# Designing a minibinder for a red algal NifU domain

A phenylalanine on one of the target's helices is the most distinctive residue of this site, an aromatic ring among small hydrophobic side chains and a few charges. The target is a NIF system FeS cluster assembly NifU C-terminal domain-containing protein from Rhodophyta. All structures and binding effects described here are computed, and none has been measured.

Target sequence: MQQAPPSTAGGAELVSSSTSPSSVLPLTLANVETVLDELRPYLMADGGNVSVAEIDGATVRLALEGACGSCPSSMMTMKMGIERRLLEAIPEIEEVCQVEPAGPPLTPEGVEGVLNEVRPFLNVAGGGIELVKMTPDSALPVVRLKMQGTGAAINSVKIEITQRLKRNFPKISQVVFE

Starting binder: QSERRMRRFLKSETFRKFVRLTKKALKKGKDFPIRFFRGYIADLFSDKKIRRIIMREYRRALRQQ

Predicted complex (target, then binder):
Amino acid sequence: MQQAPPSTAGGAELVSSSTSPSSVLPLTLANVETVLDELRPYLMADGGNVSVAEIDGATVRLALEGACGSCPSSMMTMKMGIERRLLEAIPEIEEVCQVEPAGPPLTPEGVEGVLNEVRPFLNVAGGGIELVKMTPDSALPVVRLKMQGTGAAINSVKIEITQRLKRNFPKISQVVFE
Amino acid sequence: QSERRMRRFLKSETFRKFVRLTKKALKKGKDFPIRFFRGYIADLFSDKKIRRIIMREYRRALRQQ
């Protein structure tokens, strides 16, 4: 810093808003997001972004997005910078892993939410749909659906449902209609 | 014959329900019902001219009150 500046004119706003936690932060989603928010302006200036995919014990899994989607060296540099800052602020973290960008968690409740949006239209068409089974923890998650009634054979409707599910849950590998 | 089927569909409760439900979804900023309806009538009517007429009437109905 420069010598004694005149009062708190230019510097006061920065001093007041900054926290300087020499103490550690506990590993929580809120604290991880706070640390990431500090970094997001710099990431976005480079055409990247970050989201928290999962916190698993002492492991933080991040989804990194970049301006160059097929440029792994840029993503690695970004990941190393994020990891350094996270470990400085939250020493409880043992590992930061990069995962592919994921949407909301793939859950039966989430899938039913999407299906409920289309059910009124299926019902008007004389049909219905049910969630039969899903394997959300698989390396290649599958969602099994069953359509009923006169709408059950409409391929363009199946395609729309599939695209809507994959848009909401990018983790889905395949949607299967029985 | 297929024109008769089209006129019957346009007067049906099924068509009116699709319009009503689509209007509700559009108020919430959701436009997928239009793609769904297009897929639905593509299954019911093979004639492209008939499908075009039905889509026109559907869009007209969505703009009304």

The binder has 65 residues, so every residue numbered above 100 belongs to the target, including that phenylalanine, Phe121. The binder meets the site mainly with its second and third helices. Each mutant is made from, and compared with, the current lead, which at first is the starting binder.

## K17I

Lys17, on the binder's second helix, rests against the target's Val124. Assume K17I is introduced. Is binding predicted to drop?

Prediction: Yes, it drops, and the lead stays as it is. Isoleucine still touches Val124, so the contacts do not explain the loss. Lysine may simply suit a partly exposed position better.

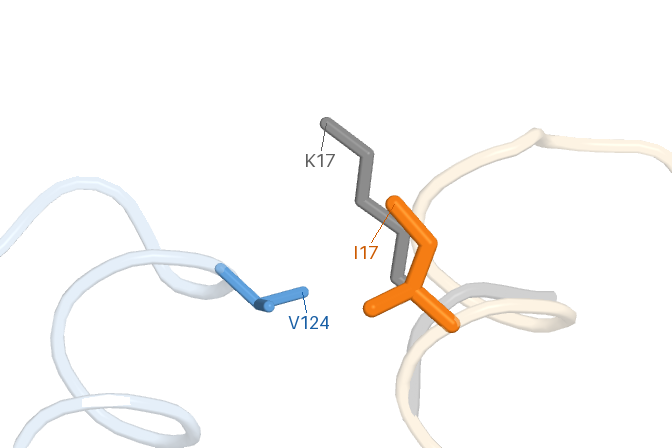
K17I beside the target's Val124, with the old side chain gray, the new one orange and target residues blue. In every panel, a dashed line is a polar contact in that particular model; a bond that most other predictions lack is treated as absent in the text.

## A25E and D47S

Neither Ala25, on the second helix, nor Asp47, in a loop, makes steady contact with the target. Does the A25E/D47S mutant represent an improvement in predicted binding?

Prediction: No, it is neither better nor worse, and is not kept. Glu25 reaches Phe121 and Ser47 stays clear of the target, while the binder's Lys30 loses its salt bridge to Glu117. Gain and loss may cancel.

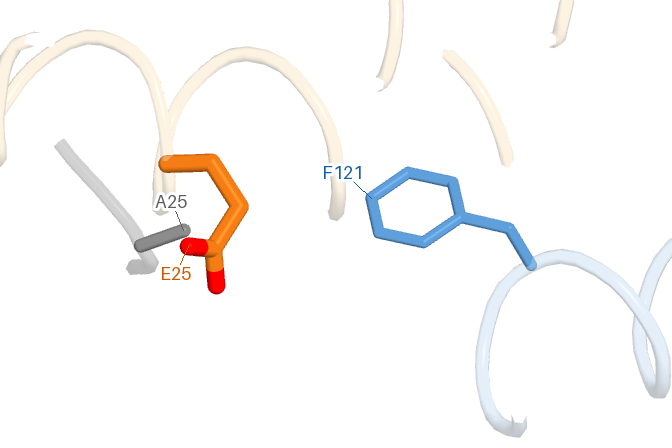
A25E with the target's Phe121.

## L21V and F36W

Leu21, on the second helix, touches Pro120 and Phe121. Phe36, on the third, lies against Phe121, Leu122 and Val157. Is the L21V/F36W mutant expected to bind more tightly than the current lead?

Prediction: No, binding is weaker, and the pair is discarded. Val21 keeps both partners. Trp36 keeps Phe121 but trades Leu122 and Val157 for Val118 and Glu160. The larger ring may fit this hydrophobic patch poorly, though the shorter valine could also contribute.

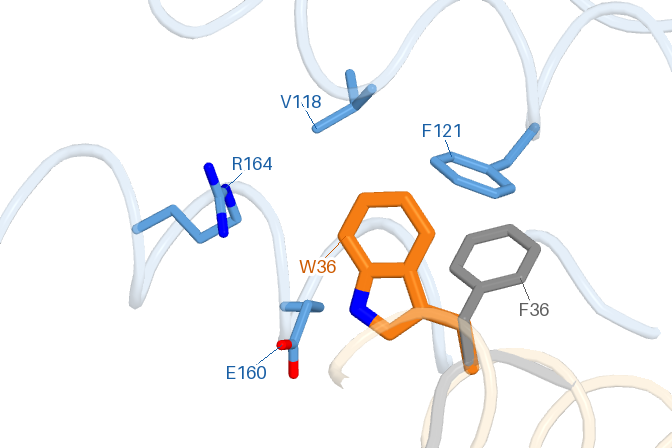
F36W with the target's Val118, Phe121, Glu160 and Arg164, the old binder laid onto the new pose.

## F18L and L44K

Phe18, on the second helix, contacts Phe121 and Val124, while Leu44, on the third, has no steady partner on the target. Can you tell whether F18L with L44K compromises modelled binding?

Prediction: Yes, binding is compromised, so the lead is unchanged. Leu18 keeps both contacts, Lys44 makes none, and the binder's Phe32 picks up Glu160. None of this explains the decline, which cannot be assigned to either mutation alone.

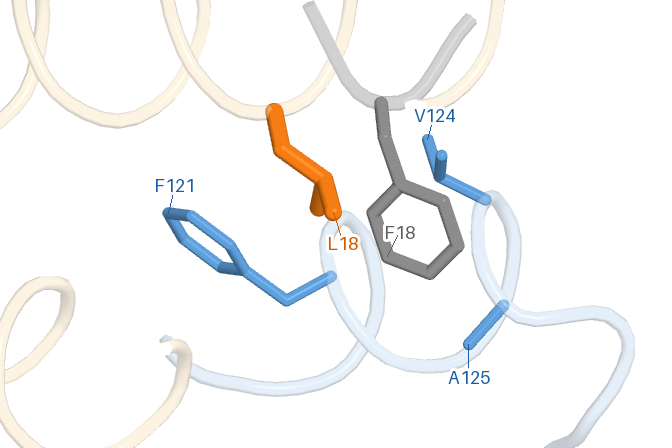
F18L with the target's Phe121, Val124 and Ala125.

## F18K and R35F

Phe18 lies against Phe121 and Val124. Arg35, on the third helix, forms a salt bridge with Glu160 but sits near the like charges of Arg164 and Arg167. Does the F18K/R35F mutant lose predicted affinity?

Prediction: Yes, a great deal. No reliable bound arrangement emerges, and the mutant is set aside. Placing a charge against hydrophobic residues and removing a salt bridge are both plausible causes.

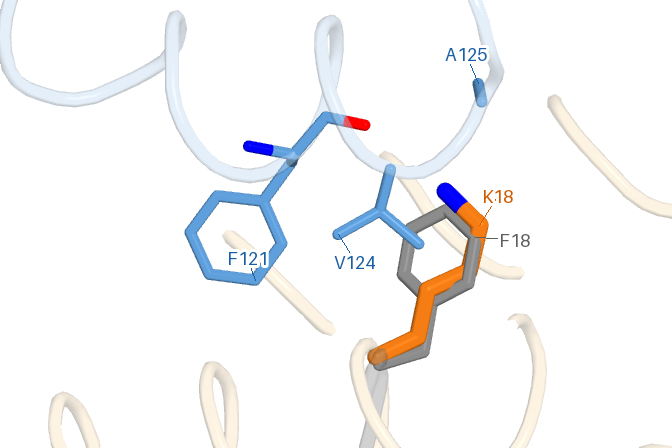
F18K near the target's Phe121, Val124 and Ala125, the mutant laid onto the earlier design's pose.

## L21Y and F32S

Leu21 touches Pro120 and Phe121, and Phe32, on the third helix, meets Glu117, Val118, Phe121 and Arg164. After L21Y and F32S, is the binder expected to hold the target more or less avidly?

Prediction: Far less avidly, it seems, and neither mutation is kept. The binder can no longer be placed with confidence. Serine gives up a broad nonpolar surface, and tyrosine may be too bulky for leucine's place.

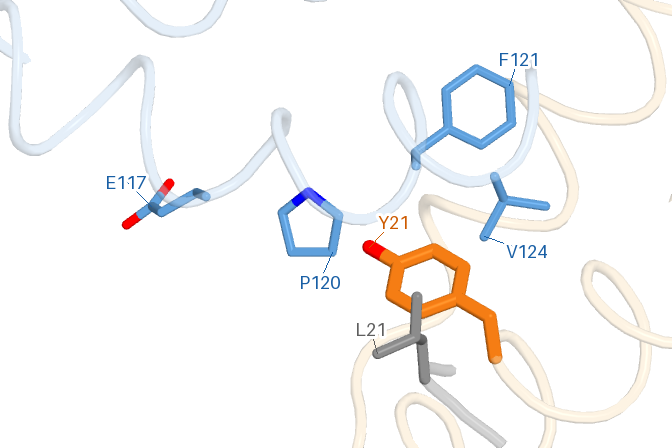
L21Y with the target's Glu117, Pro120, Phe121 and Val124.

## F32M and G39M

Phe32 touches Glu117, Val118, Phe121 and Arg164. Gly39, further along the third helix, offers only a backbone hydrogen bond to Ser156. Suppose F32M and G39M are introduced. Is binding predicted to drop?

Prediction: No, it rises, and this mutant becomes the current lead. Met32 touches only Glu160, but Met39 reaches Ala152, Ala153 and Ser156. The binder's Phe36 adds Ala125 and Ala153, and its Asp43 moves from Ile154 to Gly151. Methionine may fill space that glycine leaves empty, although this pair cannot separate the two effects.

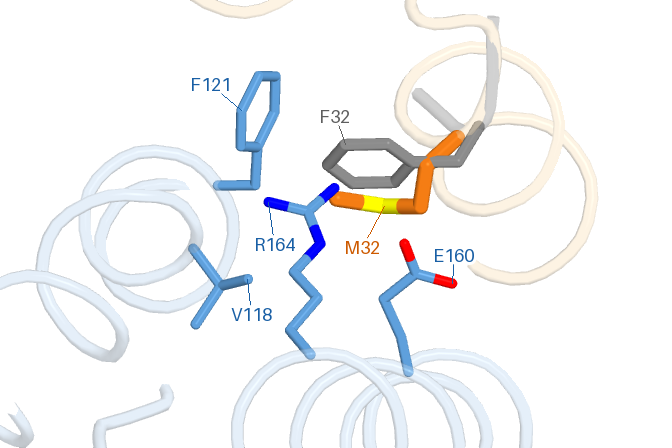
F32M with the target's Val118, Phe121, Glu160 and Arg164, the old binder laid onto the new pose.

## L21P and Y40H

Leu21 sits against Pro120 and Phe121, and Tyr40, on the third helix, against Ala125. Is the L21P/Y40H mutant a predicted improvement?

Prediction: No, it is a large regression and is dropped. The modelled complex is too uncertain to interpret. Proline probably disrupts the second helix, and histidine offers a smaller, more polar ring than tyrosine.

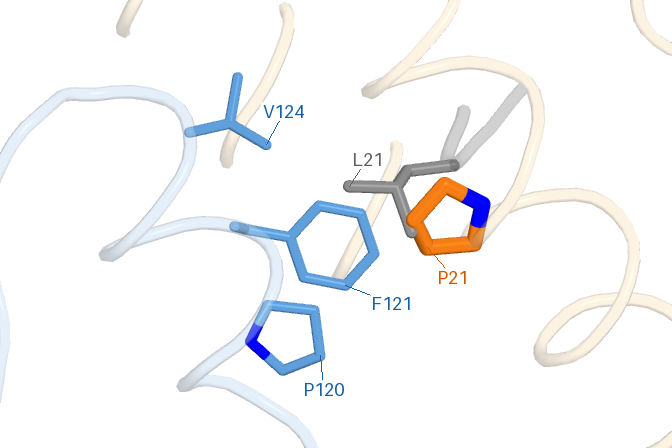
L21P with the target's Pro120, Phe121 and Val124.

## K17M and F36Y

Lys17 touches Val124, while Phe36 is now surrounded by Phe121, Leu122, Ala125, Ala153 and Val157. Is the K17M/F36Y mutant expected to bind more tightly than the current lead?

Prediction: No, binding is much weaker, with no trustworthy placement on the target, so the lead stands. Tyrosine may push a hydroxyl into nonpolar surroundings that cannot satisfy it. Replacing Lys17 could also cost something, as it does in K17I.

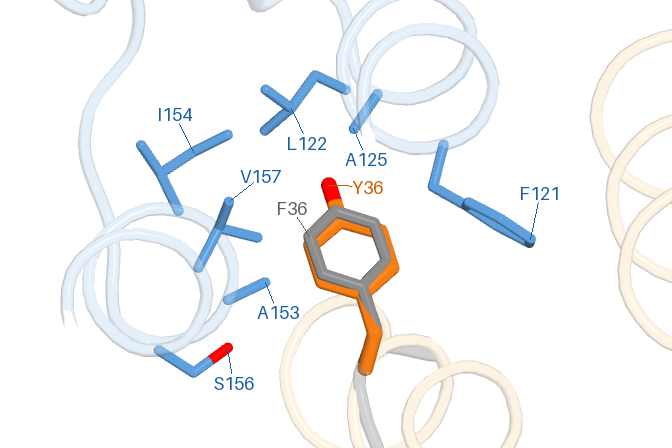
F36Y among the target's Phe121, Leu122, Ala125, Ala153 and Val157, the mutant laid onto the earlier design's pose.

## Y40V

Tyr40 has just one steady partner in the current lead, the target's Ala125. Would you say that Y40V compromises modelled binding?

Prediction: Yes, severely, and tyrosine stays. The mutant finds no convincing way to sit on the target. As a lone mutation, it suggests that Tyr40 matters more than its contacts imply. Valine has less reach, lacks the hydroxyl and is less suited to a helix.

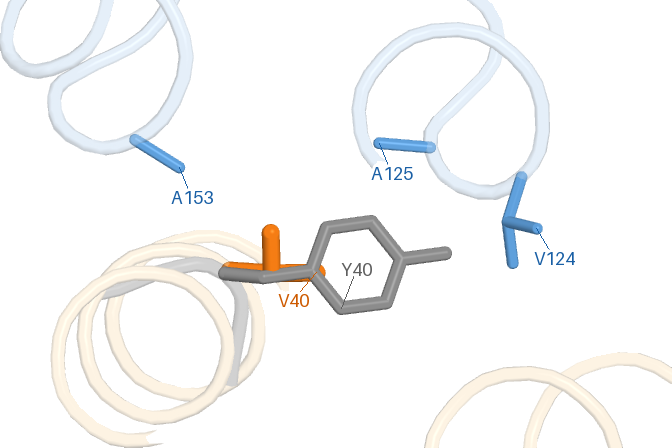
Y40V near the target's Val124, Ala125 and Ala153, the mutant laid onto the earlier design's pose.

## Y40P

Here proline replaces the same Tyr40 that rests on Ala125. Does the Y40P mutant lose predicted affinity?

Prediction: Yes, the loss is large, and the mutant is rejected. Again the binding arrangement is uncertain. Besides removing tyrosine's ring and hydroxyl, proline cannot donate a backbone hydrogen bond and may distort the third helix.

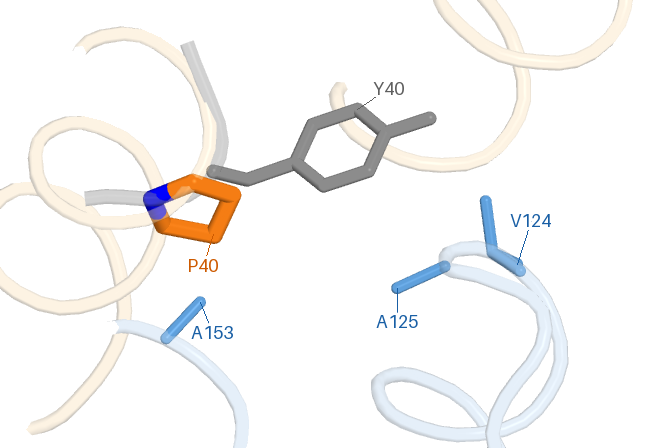
Y40P near the target's Val124, Ala125 and Ala153, the mutant laid onto the earlier design's pose.

## M32F

Met32 touches only Glu160, and M32F restores the starting residue. After this mutation, is the binder expected to hold the target more or less avidly?

Prediction: More avidly, it seems, making this the current lead. Phe32 contacts Val118, Phe121, Val157 and Glu160, so the ring probably covers this surface better than methionine does. The lead now differs from the start only by G39M, which isolates Met39 as a predicted gain.

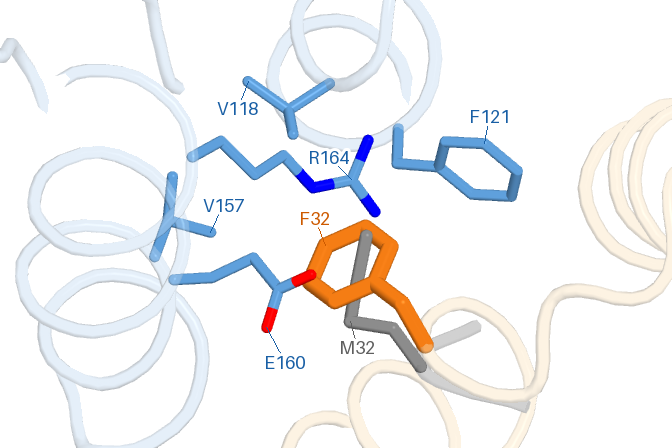
M32F with the target's Val118, Phe121, Val157, Glu160 and Arg164.

## F18L and A25E

In the current lead, Phe18 touches Phe121, Val124 and Ala125, while Ala25 only grazes Phe121. Assume F18L and A25E are introduced together. Is binding predicted to drop?

Prediction: No, it rises, and both mutations are carried forward. Leu18 keeps only Val124, but Glu25 lies against Phe121 and forms a salt bridge with Arg164. The binder's Tyr40 gains Val124 and Ala153, its Phe32 gives up Val118 and Phe121 and gains Ser156, and its Phe36 leaves Leu122.

The salt bridge, absent in the earlier A25E mutant, may help. Yet each mutation has appeared before in a pair that brought no gain, so context seems to matter and neither earns sole credit.

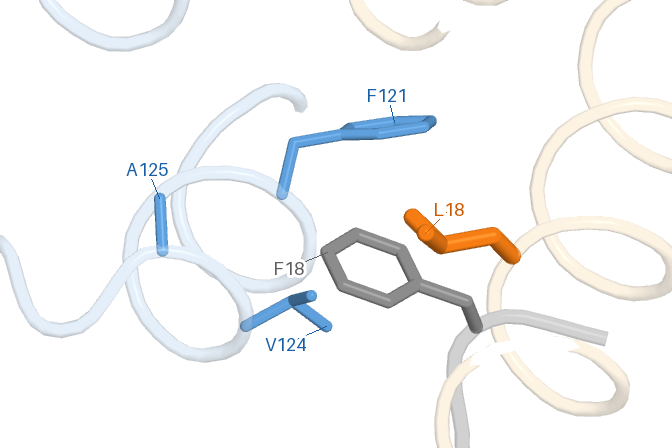
F18L with the target's Phe121, Val124 and Ala125.

## L21F and Y40F

Leu21 contacts Pro120 and Phe121, and Tyr40 now spans Val124, Ala125 and Ala153. Does the L21F/Y40F mutant improve predicted binding?

Prediction: No, it is a major regression, and the lead is retained. Phe21 keeps leucine's partners, while Phe40 swaps Val124 for Phe121. The binder's Leu18 gains Phe121 and its Glu25 loses it. Crowding around Phe121 or the missing hydroxyl could be responsible, but these modest shifts do not explain so large a fall.

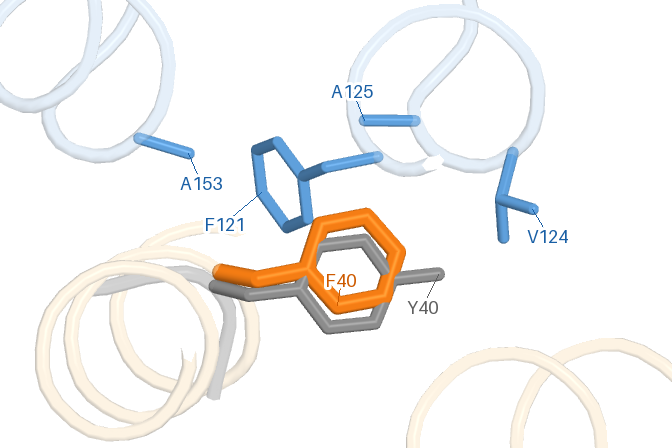
Y40F with the target's Phe121, Val124, Ala125 and Ala153.

## P33L and F36I

Pro33, on the third helix, touches Phe121, and Phe36 meets Phe121, Ala153 and Val157. Is the P33L/F36I mutant expected to bind more tightly than the current lead?

Prediction: No, binding is far weaker, and neither mutation is adopted. Leu33 still touches Phe121, and Ile36 loses Ala153 while gaining Val118 and Glu160. The binder shifts on the target, pulling Leu21 and Glu25 off Phe121 and breaking the salt bridge to Arg164. The original pair of residues probably helps set how the helices sit.

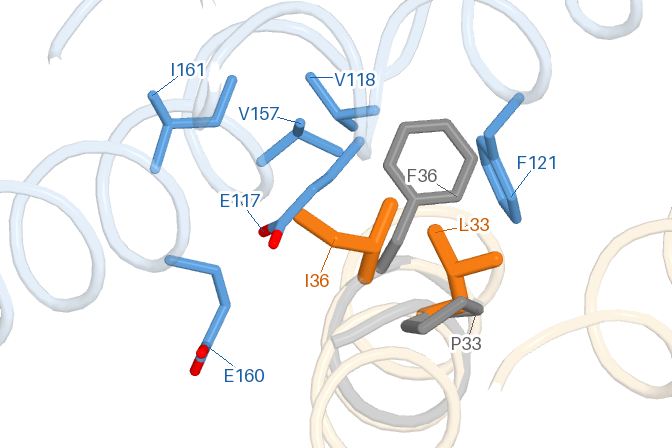
F36I and P33L with the target's Glu117, Val118, Phe121, Val157, Glu160 and Ile161, the old binder laid onto the new pose.

## What this target wants from a binder

The best design overall carries F18L, A25E and G39M. It is predicted to bind far better than the start, and its modelled interface is confident.

Final binder: QSERRMRRFLKSETFRKLVRLTKKELKKGKDFPIRFFRMYIADLFSDKKIRRIIMREYRRALRQQ

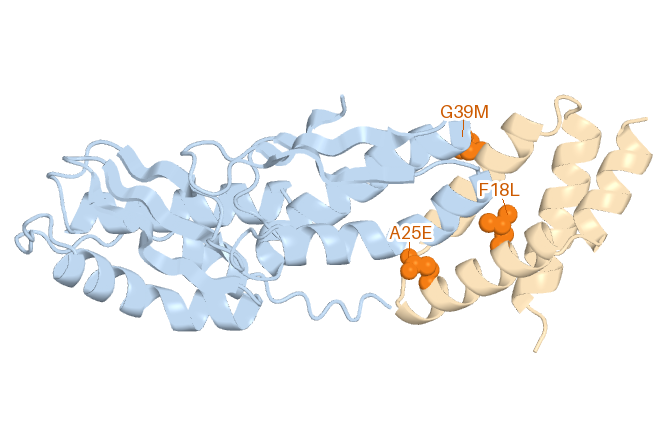
The whole final complex, with the target pale blue, the binder pale orange and side chains that differ from the start as orange spheres.

The predictions favor surrounding the target's Phe121 with the binder's Leu21, Pro33 and Phe36, though these positions are only ever changed alongside others. Single changes give firmer support for phenylalanine at 32, tyrosine at 40 beside Val124 and Ala125, and methionine at 39 over Ala152 and Ala153. Lysine is preferred to isoleucine at 17, and position 18 accepts leucine or phenylalanine depending on context.

Around this core, the favored design matches the target's charges, pairing Glu25 with Arg164, Lys30 with Glu117 and Arg35 with Glu160. Its Asp43 hydrogen-bonds to the backbone of Ala152 and Ala153.

The predictions argue against new prolines in the contact helices and against replacing Tyr40. With less certainty, they also disfavor a charge at 18, a small polar residue at 32, and any change of size or shape at 21 and 36.